Antibody Fv designs against the sulfur carrier protein ThiS

The target is the sulfur carrier protein ThiS from Parashewanella.

Target sequence: MIQINYNGDQISIDKNSTILSAIEQAILLRDESISLKGIAVVYNNKVLPRRLWTETVCQQSDELQVFQAVAGG

Starting Fv, numbered sequentially along each chain: VH: EVQLQESGPSLVKPSQTLSLTCSVTGDSVTSARWNWIRKFPGNKLEYMGYILGKGQKHYNPSLESRISITRDTSKNQYYLQLNSVTTEDTATYFCARGRPNLGFDYWGQGTTLTVSS VL: QAVVTQESALTTSPGETVTLTCRSSTGVSIGEFTANWVQEKPDHLFTGLIGGTSNRIPGVPARFSGSLIGDKAALTITGAQTEDEAIYFCALQSVDYIVFGGGTKLTVL

A model of the two together, with the target as the first chain:
């Protein structure tokens, strides 16, 4: 288990979790209703494009911000 | 111990709606990603979709116009609906639990559904 | 969606190390997927083996391991046993979809 900051809250996730896995763990732990289709991710103060969510592994004390991206149309 | 059991009809006519139930014991249907997967004659698997946590859903794009996955937390069950079936939907249908980093860890025994007139 | 390709069949012997592979069809790096491995034995008995490319599911024998090798996901069985004779499927998961491969029939003689 490692500790990360998810949307301002410290949560425990499995060691060696990708960003996608970390988000899914956070959704389940926090009983959230957000959908993966409409979200944007900021990882350690940088926007992380979707193709990197499965390649980037979370580290201890990482900061992850996940929010619903509002479409322009 | 987590167990999954598929149930539903074994025969459906073309153009009708296929409806299946997965009954879950040993875990809550809100605690994981709950999947539907089917196996065609000829040993090909198709991932159909999931329901996650509080009801977030994801569908295989090829099925998105016909598929619905829902759940009933009071019965600890989740469901598959597939509209407008054809003979190409004949398959063995499986429910499976997914957890982050653990892939598809528990599977039901499968239920075979034939689409025939 | 990607087409996921596996060897159709492999033969090994008890005690041997065998590696099954899984690749995406076009243009997309294998690193953009996580790989999941499942085993099918007769009468539709599916058992999960590996999730998240390299995480062995609790209760799965230690002889099974997952990795990335070059442009492929790999399932390695170190010291194959006769009960490992089965069909092995990989599923490649991106953010947007999950696709199963065609399965590899492993024969242990």

All structures and effects described here are computed, not measured, and come from assessing the binding interface of predicted complexes.

Trial 1 combines heavy-chain L52→F and N101→Y, and predicted affinity decreases sharply. In the starting design, L52 rests against target I27 and L28, while N101 hydrogen-bonds to target S17 and S21. The variant cannot be placed reliably on the target. Aromatic rings may be too bulky at either site, but the two effects cannot be separated.

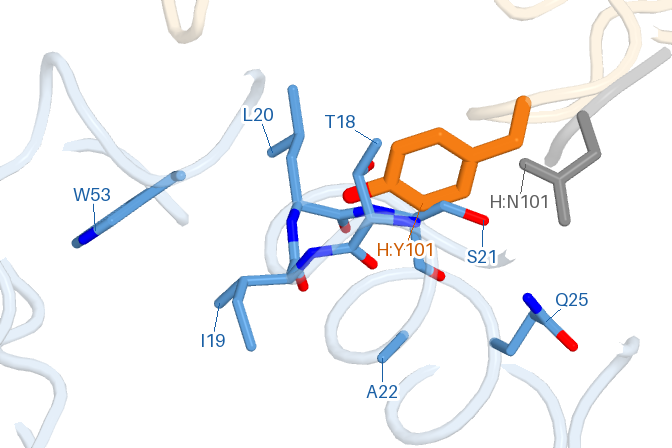
Heavy-chain N101→Y near target T18, S21 and Q25, with the variant laid onto the earlier pose, the old side chain gray, the new one orange and target residues blue. Each close-up shows one of several predicted models, with close polar atoms joined by dashes; the description keeps to bonds found in a majority of the models.

Trial 2, light-chain G31→W, underperforms the starting design in silico. This CDR-L1 glycine only grazes target T54 and E55, and with tryptophan the binding geometry becomes uncertain. The large indole may fit poorly at this edge, though the contacts do not establish a cause.

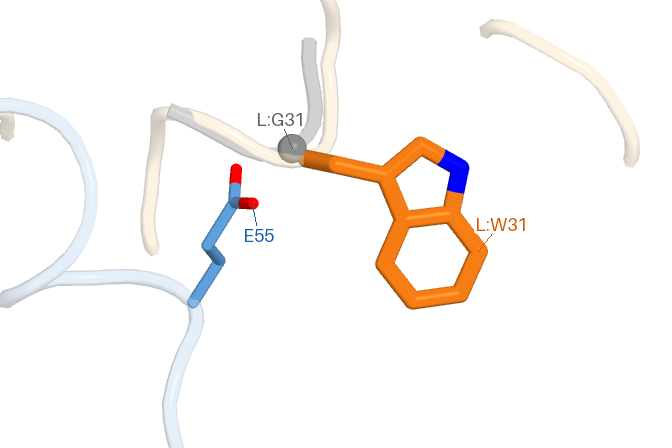
Light-chain G31→W beside target E55.

Trial 3 pairs heavy-chain T30→W with light-chain F33→T and is predicted to destabilize the complex severely. T30 has no consistent contact with the target, F33 only brushes target T54, and the variant yields no dependable placement. Such marginal contacts do not explain the loss, which could come from either swap.

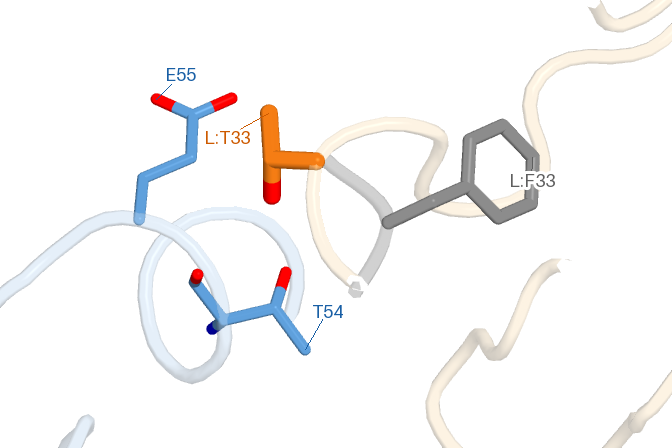
Light-chain F33→T near target T54 and E55, with the variant overlaid on the earlier pose.

In trial 4, heavy-chain R33→Y, predicted affinity increases. The CDR-H1 arginine forms a salt bridge with target E24, whereas tyrosine lies against both E24 and L28 on the same helix. Covering the leucine and the aliphatic part of the glutamate with a ring seems to be worth more than the ion pair. This design becomes the incumbent.

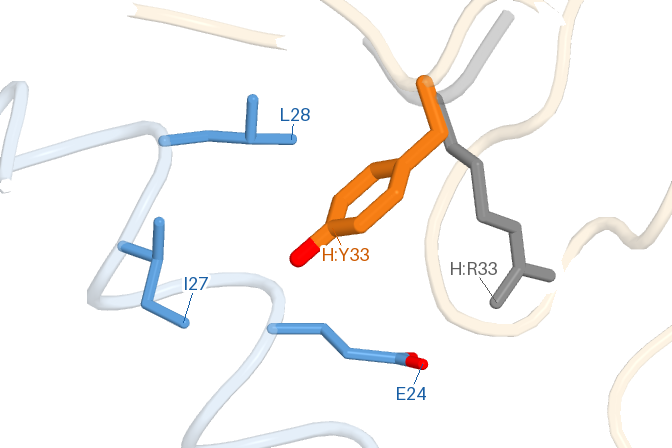
Heavy-chain R33→Y with target E24, I27 and L28.

Trial 5, light-chain E32→R, outperforms the incumbent in silico. Both residues lean against target R51 and hydrogen-bond to target T54 through their own backbone, and arginine adds a normally unfavorable like charge near R51. These contacts do not account for the gain. One possibility is relief of repulsion from target E55, which lies close to the glutamate in the starting model. The arginine is carried forward.

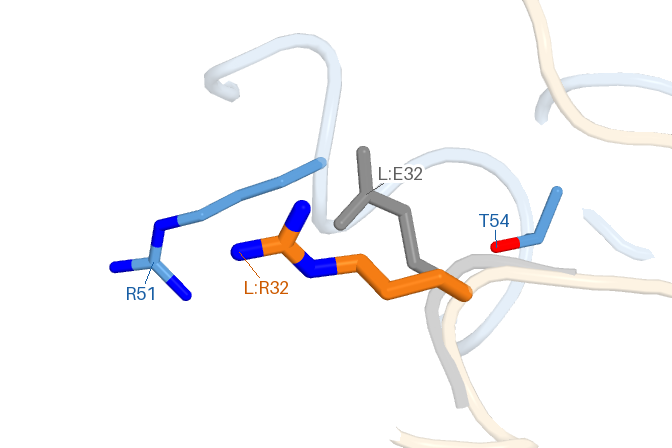
Light-chain E32→R with target R51 and T54.

With heavy-chain N101→T in trial 6, predicted affinity falls steeply. The CDR-H3 asparagine hydrogen-bonds to target S17 and S21, and its replacement leaves the complex without a well-defined arrangement. Threonine is polar too, but its shorter, branched side chain probably cannot reproduce the amide's bonding geometry. Since this swap stands alone, it also suggests that losing N101 could be enough to explain trial 1.

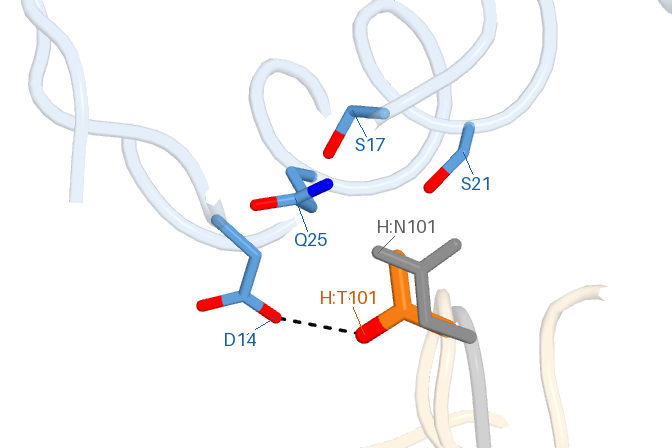
Heavy-chain N101→T among target D14, S17, S21 and Q25.

Trial 7 makes heavy-chain Y33→L and Q56→V, leaving predicted affinity essentially unchanged. Leucine still touches target E24 but gives up the tyrosine's contact with L28 and a hydrogen bond to the E24 backbone seen in the incumbent. Valine trades the glutamine's bond to the target E32 backbone for a broader fit against I27, S33 and I34. Hydrogen bonds from light-chain G31 to target T54 and from light-chain Q93 to target E24 also disappear. The new packing may offset these losses, and the incumbent stays.

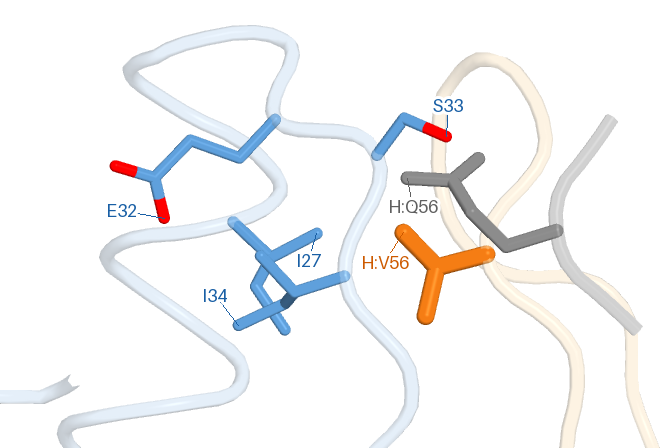
Heavy-chain Q56→V with target I27, E32, S33 and I34.

Trial 8, heavy-chain Q56→N with P100→E, underperforms by a wide margin in silico. Q56 bonds to the backbone of target E32 and touches S33, while P100 nestles against target E24, Q25 and L28. The variant's position on the target is unresolved. A shorter amide may fail to reach the backbone, and glutamate would bring negative charge toward E24 while removing the proline's restraint on CDR-H3. Either swap could be responsible.

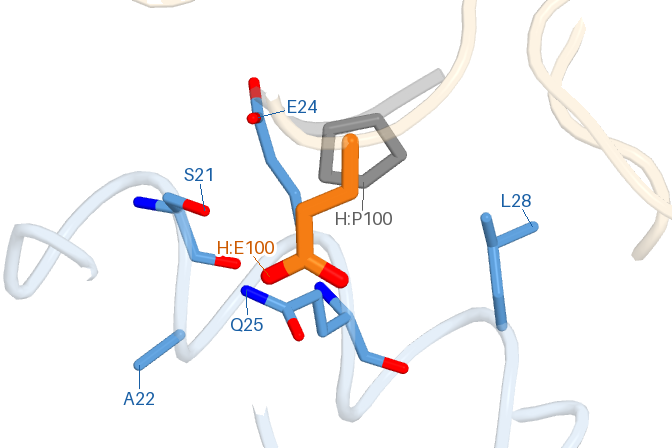
Heavy-chain P100→E near target E24, Q25 and L28, with the variant superposed on the earlier pose.

Light-chain Q93→M, in trial 9, is predicted to destabilize the complex. The CDR-L3 glutamine hydrogen-bonds to target E24, whereas methionine makes no persistent contact with the target. The two are similar in length, so the likely cost is the loss of a hydrogen-bond donor facing the carboxylate.

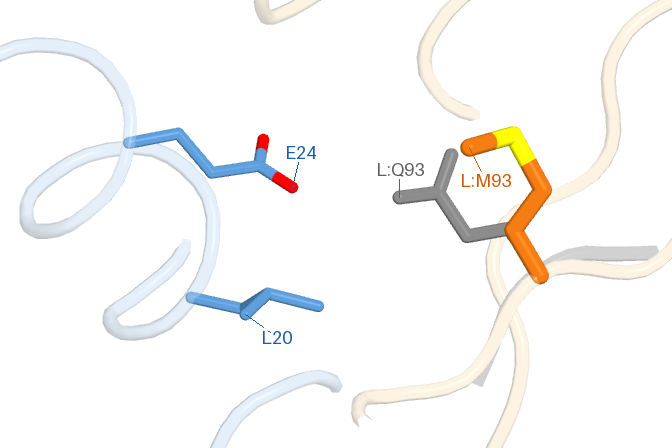
Light-chain Q93→M with target L20 and E24.

Trial 10, light-chain G31→Y, performs about as well as the incumbent in silico. Tyrosine keeps the backbone hydrogen bond that glycine now makes to target T54 and adds contact with target E55. The position can therefore hold a ring, and the tryptophan result, obtained on an earlier design, is not a general intolerance of side chains. With no clear gain, glycine remains.

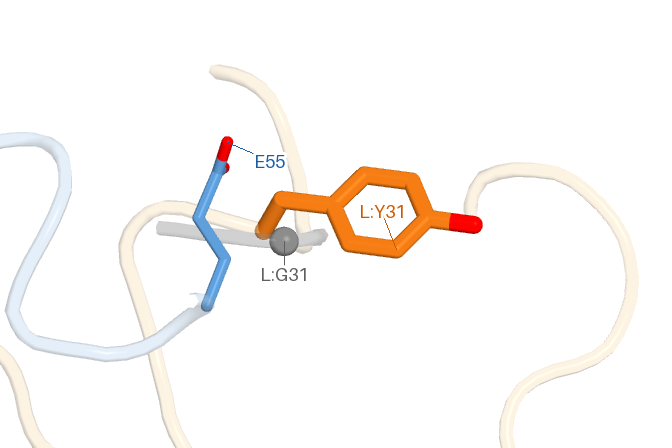
Light-chain G31→Y beside target E55.

Trial 11 introduces light-chain V95→S, and predicted affinity decreases greatly. Valine in CDR-L3 sits against target R50 and W53. With serine, the Fv adopts a different pose in which this residue merely skims target T18 and T54. The valine's nonpolar contact with the indole and the arginine's carbon chain appears to help fix the Fv's orientation, a job for which a small hydroxyl is poorly suited.

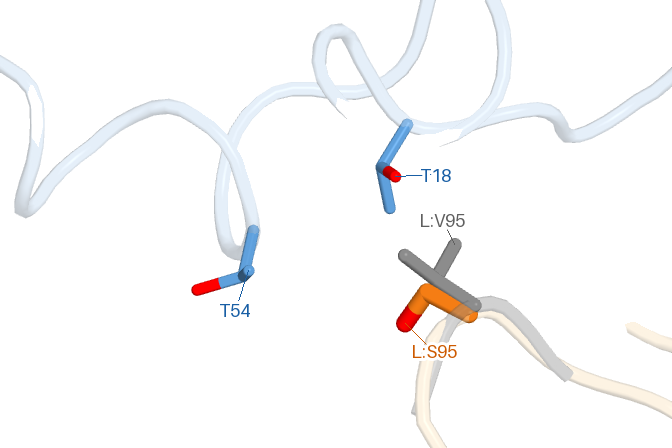
Light-chain V95→S near target T18 and T54, with the old binder laid onto the new pose.

Trial 12 joins heavy-chain L52→M to light-chain F33→P and is predicted to stabilize the complex. In the incumbent, L52 only just reaches target I27, while the longer, flexible methionine settles against both I27 and L28. Proline, like phenylalanine, has little contact with target T54, but may reshape CDR-L1. Light-chain R32 shifts its packing from target R51 to E55, light-chain V95 gains target L20, and the hydrogen bonds from heavy-chain Y33 to the target E24 backbone and from light-chain G31 to target T54 are lost. Neither swap can be credited alone, and both enter the incumbent.

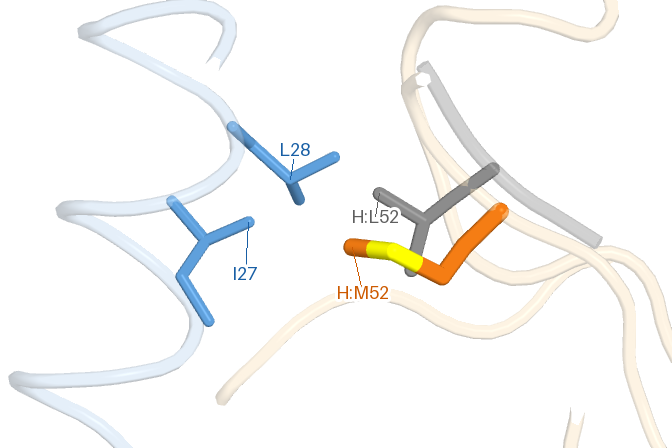
Heavy-chain L52→M with target I27 and L28.

Trial 13, light-chain Q93→R, produces no appreciable change in predicted affinity. Glutamine by now makes only faint contact with target E24 and T54. Arginine forms a salt bridge with E24 and lies along target L20, but light-chain V95 loses its own contact with L20. That exchange, along with the cost of partly burying a charge, may cancel the benefit. Glutamine is retained.

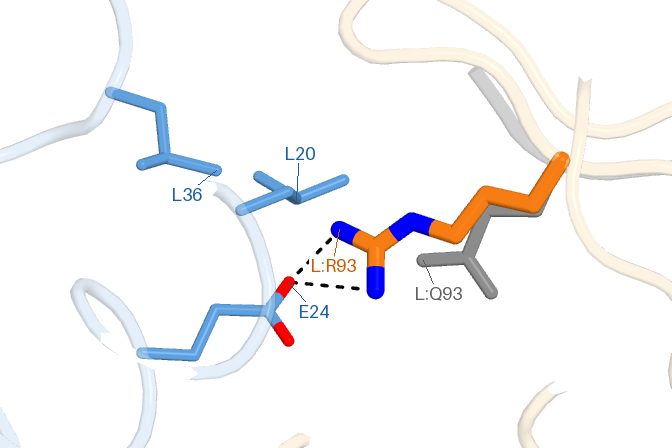
Light-chain Q93→R with target L20, E24 and L36.

Trial 14 couples heavy-chain G53→N with light-chain T34→L, and predicted affinity increases. The CDR-H2 glycine hardly meets target L28, whereas asparagine rests against it and hydrogen-bonds to target D31 and the backbone of E32. Leucine turns the threonine's glancing approach to target T18 and T54 into firmer contact with T54, although light-chain V95 loses target L20. Both swaps plausibly fill underused space, but their shares of the gain are unknown. The pair is carried forward.

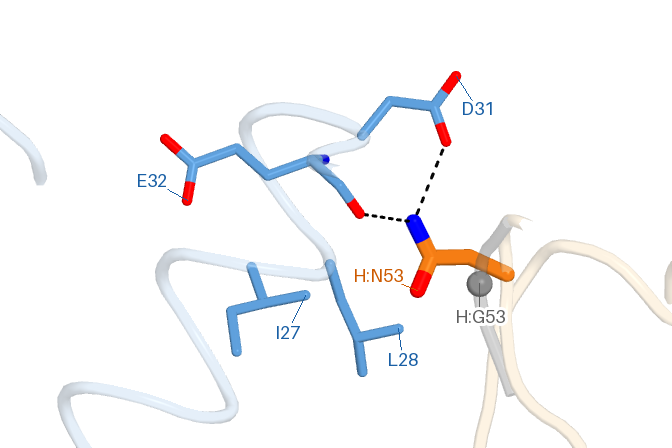
Heavy-chain G53→N with target I27, L28, D31 and E32.

Heavy-chain P100→T, in trial 15, is predicted to destabilize the complex strongly. The proline's fit against target E24, Q25 and L28 gives way to a model with no trustworthy binding mode. Threonine is uncharged and similar in size, so the ring's shape or its hold on the backbone probably matters, perhaps also in positioning heavy-chain N101. Loss of proline could likewise account for trial 8 without invoking charge.

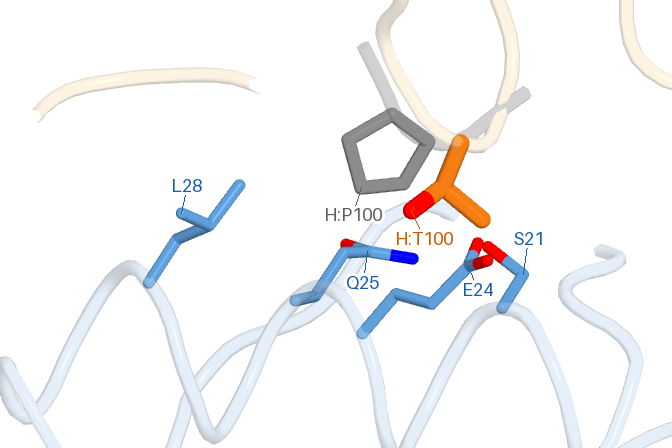
Heavy-chain P100→T near target S21, E24, Q25 and L28, with the variant overlaid on the earlier pose.

Trial 16, heavy-chain Y50→S, falls far short of the incumbent in silico. The tyrosine only lightly touches target L36, yet the serine variant cannot be positioned with any certainty. Direct contact does not explain a loss this large. The ring may instead support the neighboring binding loops.

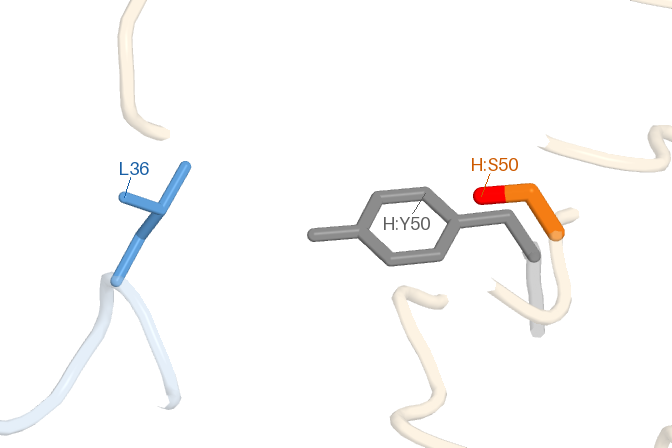
Heavy-chain Y50→S beside target L36.

In trial 17, heavy-chain Q56→L together with N101→T, predicted affinity drops markedly. Leucine keeps contact with target S33, I34 and S35 but cannot make the glutamine's hydrogen bonds to the E32 and I34 backbone. Threonine bonds to target D14 alone, where asparagine also reaches S17 and S21. Heavy-chain N53 gains a bond to the target I27 backbone, and heavy-chain K54 loses contact with target S33. Given trial 6, N101→T could explain the drop, leaving the leucine's own effect unknown.

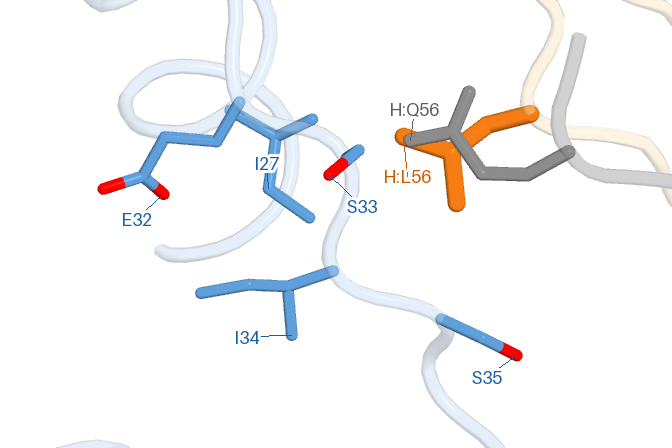
Heavy-chain Q56→L with target I27, E32, S33, I34 and S35.

The best design overall comes from trial 14 and carries heavy-chain R33→Y, L52→M and G53→N, plus light-chain E32→R, F33→P and T34→L. Its interface is modelled with confidence, and its predicted affinity is far above that of the starting design.

Final Fv: VH: EVQLQESGPSLVKPSQTLSLTCSVTGDSVTSAYWNWIRKFPGNKLEYMGYIMNKGQKHYNPSLESRISITRDTSKNQYYLQLNSVTTEDTATYFCARGRPNLGFDYWGQGTTLTVSS VL: QAVVTQESALTTSPGETVTLTCRSSTGVSIGRPLANWVQEKPDHLFTGLIGGTSNRIPGVPARFSGSLIGDKAALTITGAQTEDEAIYFCALQSVDYIVFGGGTKLTVL

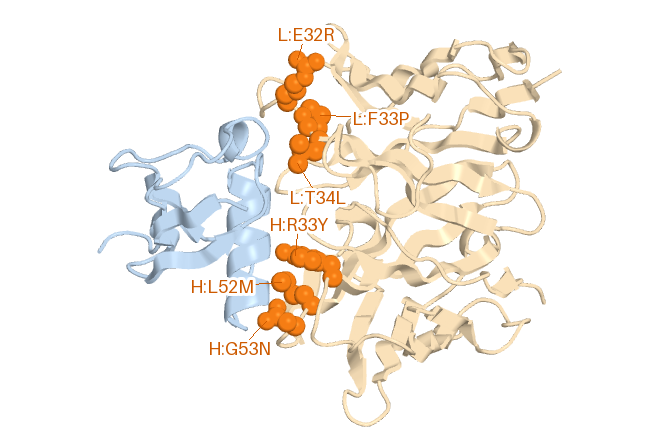
The whole final complex, with the target pale blue, the binder pale orange and the side chains that differ from the start shown as orange spheres.

Against ThiS, the predictions favor close packing over the target helix bearing E24, Q25, I27 and L28. Heavy-chain P100 appears central, tyrosine does better than arginine at heavy-chain 33, and methionine at heavy-chain 52 covers I27 as part of a favorable pair of swaps. On the light-chain side, they favor a nonpolar residue such as V95 against target R50 and W53, beside the untested salt bridge from D96 to R50. Light-chain R32 and L34 line the target's T54 and E55 edge, though the arginine's advantage remains unexplained.

Around this packing, the predictions favor well-placed amides. Heavy-chain N101 bonds to target D14, S17 and S21, while heavy-chain N53 and Q56 engage the target loop from D31 to S35, alongside an untested salt bridge from heavy-chain K54 to D31. Position 56 has some latitude, since valine is tolerated there in combination with Y33→L. Light-chain 93 seems to need a hydrogen-bond donor toward target E24, with no extra benefit from charge.

The swaps to avoid are threonine at heavy-chain 100 or 101, serine at heavy-chain 50 or light-chain 95, methionine at light-chain 93 and tryptophan at light-chain 31. As heavy-chain Y50 shows, a residue with little direct target contact can still matter greatly to predicted affinity.